The starting design is a 74-residue minibinder in which an acidic N-terminal loop leads into two helices, and it finds no convincing placement on its target, the 5'-3' exonuclease domain of the flap endonuclease Xni from Photobacterium profundum. All structures and binding effects described here are computed, and none has been measured.

Target sequence: VKPEQLPDYWGLAGISSSKIPGIPGIGPKAALELLSLYPDLDTILQAEDLPTKWQKKITKHRESAEASKKVASLKTDLTLGFNLQDIRYL

Starting binder sequence: SEEEEEEEEDGGNPEENLRIMAMDQGNFIMHVARRMRRNGISRLMRRLALSRLRAFFAEELAVFAAKYAAKAAQ

Folding the sequences together gives this model.
């Protein structure tokens, strides 16, 4: 995935070492494929044209995915010592 | 046809998944390093932040690999 998509990736696949669940059944490959089709987690969570296999998991675990992205982003910011959202891409 | 509904999709094997994770982590590290430099964060602070980020990613890779190794051993 693109680096700016990594928080969205974590919302899907989670971070096992931090006990961030993501969406159960969605691993690195599935998350990569979803983010190749859609730009971010919010778009994926709202998509209705996804394959049924992913649509069911996404619908069932929508709140977990959103929470996982937020927690993973906070964990990353704590690890770095600053908020990535506060620095600009360039 | 008995399939794990929760698992059916990840099609990739553990080795492929680990490579995907490692590649994404490396790209993110370079991206963060570039952003820190462009935002004027000092070299010392960048080295400290990146060292912590690398350690965080190494732990995630290790946990993932251990999880798959344990599952494969069963």
């Amino acid at each position: 995935v693109k680096p700016e998509q990594l928080p969205d990736y974590w919302g899907l696949a989670g971070i096992s070492s931090s006990k961030i669940p993501g969406i159960p059944g969605i691993g690195p490959k599935a998350a990569l494929e979803l983010l190749s089709l859609y730009p971010d987690l919010d778009t994926i969570l709202q998509a209705e044209d996804l394959p049924t296999k992913w649509q069911k998991k996404i619908t069932k675990h929508r709140e977990s995915a959103e929470a996982s992205k937020k927690v993973a982003s906070l964990k990353t910011d704590l690890t770095l010592g600053f908020n990535l959202q506060d620095i600009r891409y360039l | 046809s008995e399939e794990e509904e929760e698992e059916e999709e990840d099609g990739g094997n553990p080795e492929e998944n680990l490579r995907i994770m490692a590649m994404d982590q490396g790209n993110f590290i370079m991206h963060v390093a570039r952003r820190m430099r462009r935002n004027g964060i000092s070299r010392l602070m960048r080295r400290l932040a990146l060292s912590r980020l690398r350690a965080f990613f190494a732990e995630e890779l290790a946990v993932f690999a251990a999880k798959y190794a344990a599952k494969a051993a069963q």

Trial 1 applies E9D+R43E+A49T+E59K to the binder's loop and second helix, where the uncertain placement leaves the original contacts unknown. The set is predicted to be neutral. Despite two charge reversals, the binder remains unsettled, and the starting design stays the running best.

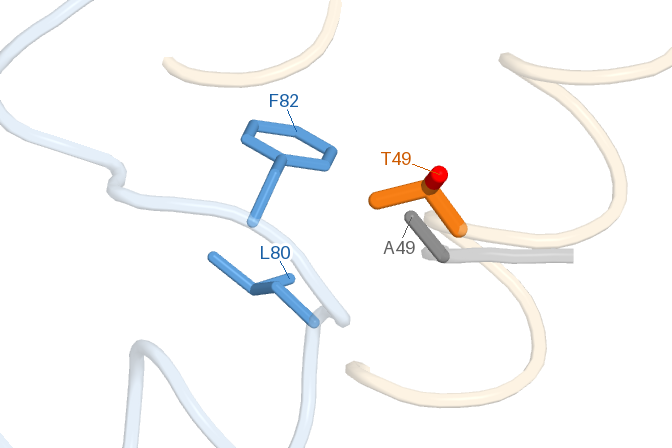
A49T beside target L80 and F82, with the old side chain in gray, the new one in orange and target residues in blue. Only one of the repeated predictions is pictured each time, with dashes for its possible hydrogen bonds; the description keeps to bonds found in a majority of the models.

Trial 2 makes the swaps E9M+N39Q+R52D, again at positions without assignable partners. This combination is predicted to be deleterious and is dropped. Neither version docks reliably, so contacts cannot explain the difference.

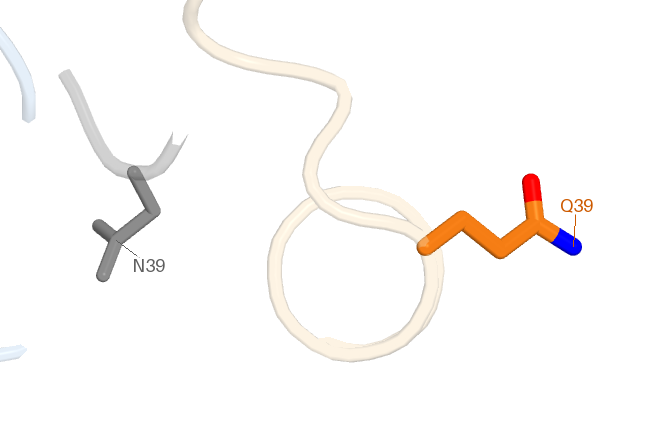
N39Q, with the old binder superimposed on the new pose.

Trial 3 tests D24L alone, replacing a first-helix aspartate that has no defined contacts. The swap is predicted to be beneficial and gives a new running best. The binder now settles into place, with L24 against target V1, L6 and Y9. This nonpolar patch probably welcomes leucine, whereas burying a carboxylate there would strip it of water with little compensation.

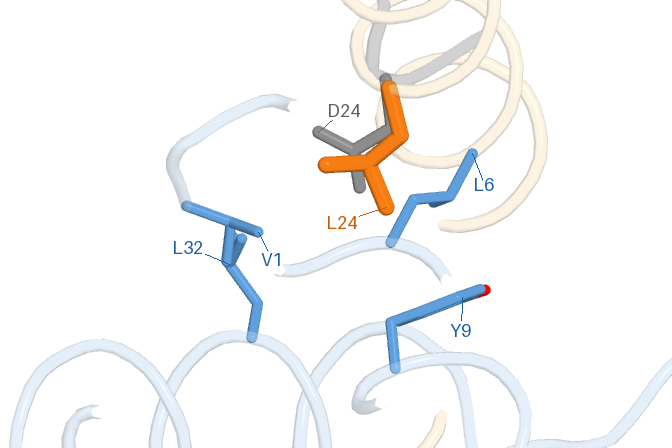
D24L among target V1, L6, Y9 and L32.

Trial 4 introduces M36K+N39D+V63Y. Binder M36 rests on target F82, N39 meets target I87 and hydrogen-bonds to the backbone of target R88, and V63 lies against target S16 and S17. The predicted effect is deleterious, and the swaps are discarded. K36 and Y63 keep their neighbours, but D39 disengages, and binder L24, F28 and V32 lose target L6, T76 and L80, respectively. Placing charges beside nonpolar side chains may be costly, although no single swap can be blamed.

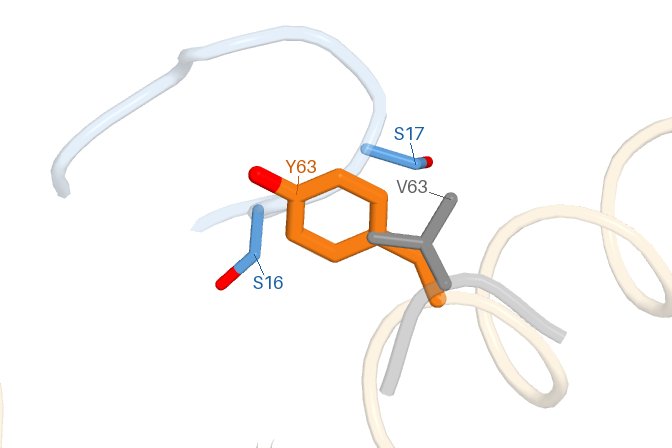
V63Y next to target S16 and S17.

Trial 5 combines L24D+N27Q+E60D. Binder L24 occupies its nonpolar patch, N27 grazes target P3, and E60 lies on target I15 while hydrogen-bonding to target S16 and S17. Together the swaps are predicted to be deleterious, so the running best stands. The binder no longer has a dependable placement, most plausibly because restoring aspartate at position 24 undoes trial 3.

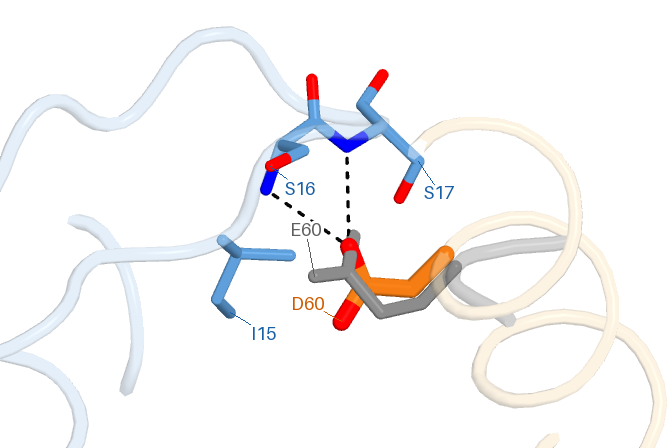
E60D with target I15, S16 and S17.

In trial 6, D10I replaces a loop aspartate that hydrogen-bonds to target W54 and forms a salt bridge with target K57. The swap is predicted to be neutral and is not kept. Isoleucine nestles against target A30, K53, W54 and K57, so new packing may roughly offset the lost polar interactions.

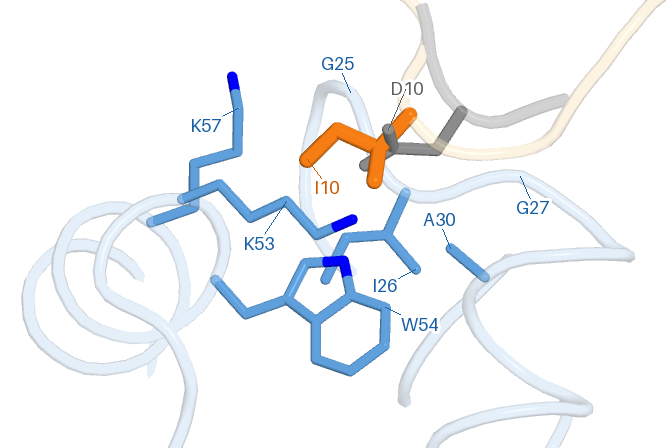
D10I and its target surroundings, including A30, K53, W54 and K57.

Trial 7 tests E7D+E8D+L44K+E60D. Binder E7 skims target P24, G25 and G27, E8 and L44 have no lasting partners, and E60 engages target I15, S16 and S17. The prediction is neutral, leaving the running best unchanged. D7, D8 and K44 make no stable contact, and the shorter D60 keeps target I15 but loses its hydrogen bonds. A new salt bridge from binder E3 to target K60 may partly compensate.

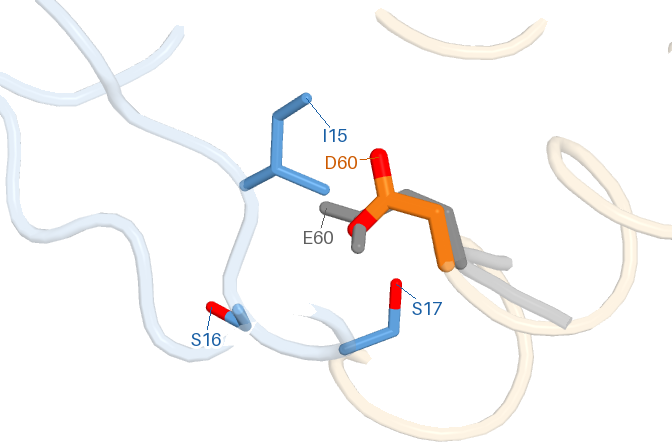
E60D alongside target I15, S16 and S17.

Trial 8 isolates E8D, shortening a loop residue with no persistent target contact. This too is predicted to be neutral and is set aside. Although a few contacts shift elsewhere, D8 remains free, and exchanging one unengaged acid for another presumably matters little.

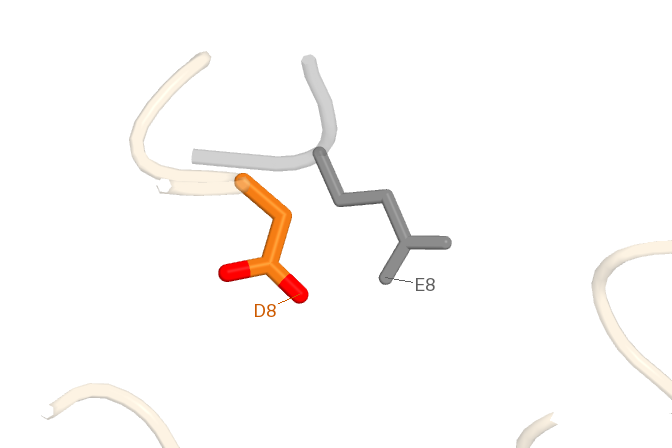
E8D in the binder's loop.

Trial 9 brings E7H+E16D+R34L. Binder E7 only brushes the target, E16 lies against target K29, and R34 has no regular partner. The set is predicted to be neutral and is not adopted. H7 and L34 are unengaged, while D16 only just reaches target K29, suggesting that these positions contribute little in this pose.

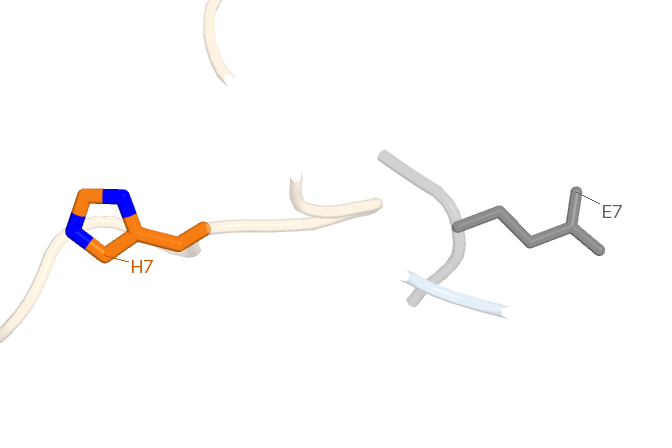
E7H, with the old binder overlaid on the new pose.

Trial 10 applies L24M+F28Y+M36F+R52T. Binder L24 sits on target V1, L6 and Y9, F28 on target L6, W10, T76 and L84, and M36 on target F82, while R52 hydrogen-bonds to the backbone of target T79. The net effect is predicted to be neutral, and the running best is retained. M24 covers the same patch, and F36 reaches additionally to target L80, L84 and I87. However, Y28 loses target T76, T52 touches target T79 without the hydrogen bond, and binder R35 releases target I87 and Y89. Gains and losses may cancel.

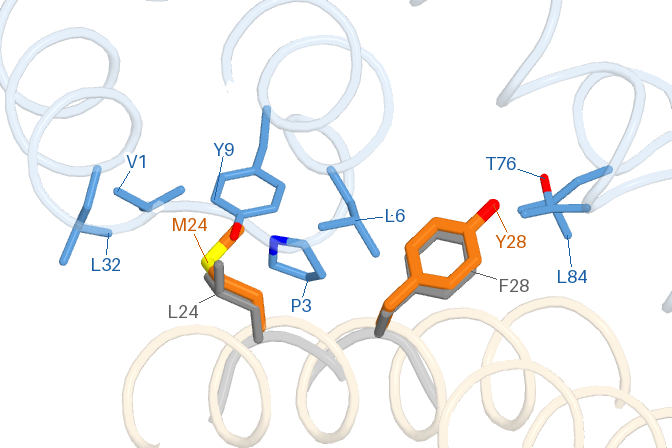
F28Y and L24M amid target residues including V1, L6, Y9, T76 and L84.

Trial 11 makes the swaps E6D+E9D+A49T+E60D. Binder E6 is free, E9 grazes target K57, A49 touches target L80, and E60 holds target I15, S16 and S17. These swaps are predicted to be neutral and are not carried forward. D6 meets target P24, D9 stays marginal, T49 adds target F82, and D60 keeps target I15 and the backbone bond to target S16. Binder L24, F28 and V32 each give up some packing, which may balance the additions.

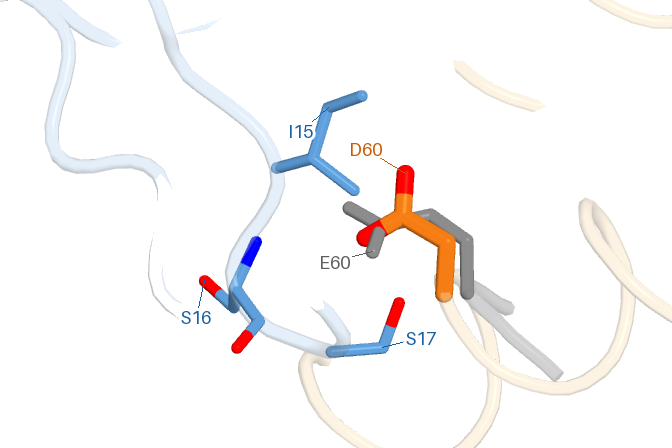
E60D near target I15, S16 and S17.

Trial 12 tests N27L at a first-helix position in glancing contact with target P3. The predicted outcome is neutral, so the asparagine stays. Leucine only brushes target V1 and P3, probably burying too little surface to matter.

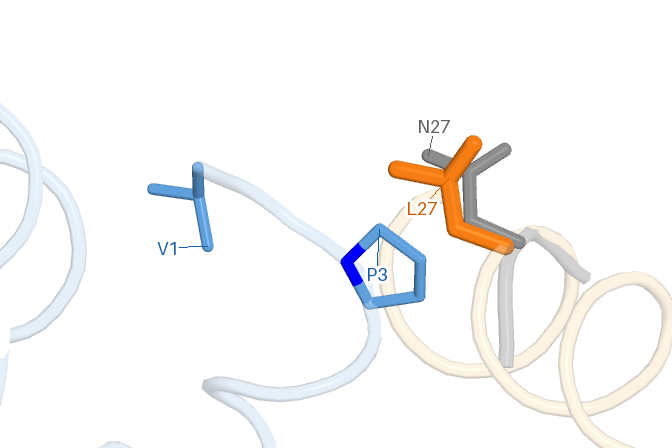
N27L beside target V1 and P3.

Trial 13 combines N17D+F28Y+H31Y+E60D. Binder N17 rests on target P28, F28 on target L6, W10, T76 and L84, and H31 on target P3, while E60 spans target I15, S16 and S17. The combination is predicted to be beneficial, and all four swaps enter the running best. D17 keeps target P28, Y28 trades target T76 for P3, Y31 extends to target E4, and D60 retains only target I15. Elsewhere, binder F56 picks up target T76, D10 gains a salt bridge with target K53, and R35 moves its hydrogen bond from the backbone of target I87 to that of Q85. Broader aromatic coverage around target P3 is a plausible cause, but F28Y also appears in a neutral set, and no swap is isolated.

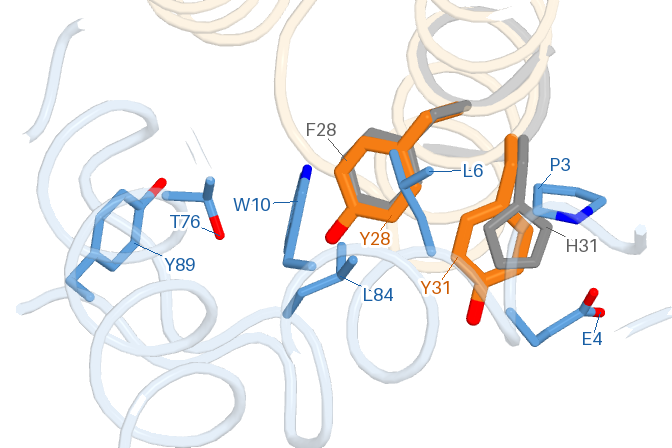
F28Y and H31Y with target residues including P3, E4, L6, W10 and L84.

Trial 14 introduces E4D+N27L+L48R. Binder E4 and L48 have no stable target partners, and N27 lightly touches target P3. The set is predicted to be beneficial and is carried forward. D4 and R48 remain unengaged and L27 skims target V1 and P3, while binder D60 gains a hydrogen bond to the backbone of target S17. Binder D10 loses its salt bridge to target K53, and Y28 loses target P3. These contacts do not readily explain the gain, particularly as N27L alone is neutral in trial 12. Arginine may simply suit a presumably exposed helix position better than leucine.

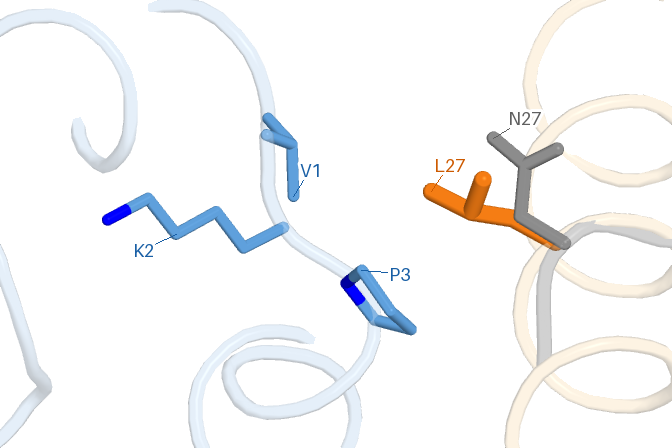
N27L near target V1, K2 and P3.

The design from trial 14 is the best overall, carrying E4D+N17D+D24L+N27L+F28Y+H31Y+L48R+E60D. It is predicted to be far better than the starting design, although its modelled interface is only moderately certain.

Final binder sequence: SEEDEEEEEDGGNPEEDLRIMAMLQGLYIMYVARRMRRNGISRLMRRRALSRLRAFFAEDLAVFAAKYAAKAAQ

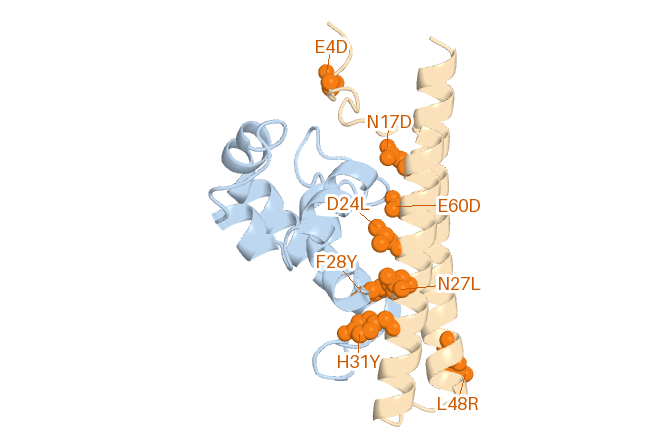
The final complex, with the target in pale blue, the binder in pale orange and side chains that differ from the start as orange spheres.

Against this target, the predictions favor two helices that present a largely nonpolar face. The clearest requirement is a hydrophobic side chain at binder position 24, facing target V1, L6 and Y9: leucine helps on its own, and methionine appears tolerated. Aromatics at binder positions 28 and 31 extend the face over target P3, E4, L6, W10 and L84, though the two tyrosines are favored only as part of a set. Binder I20 and M21 cover target P28; binder V32, M36, A49 and L53 cover target L80, F82 and L84; and binder F56 and F57 meet target I15 and W10, respectively. Most of these supporting roles rest on modelled contacts alone.

Around this face, the preferred design uses binder R35, R52 and D60 to hydrogen-bond to the target backbone, and the acids D10 and E16 to pair with target K57 and K29. The predictions argue most clearly against aspartate at binder position 24 and, with less certainty about the culprit, against combining charges at 36 and 39 with a bulky ring at 63. Swaps confined to the acidic loop show no predicted benefit.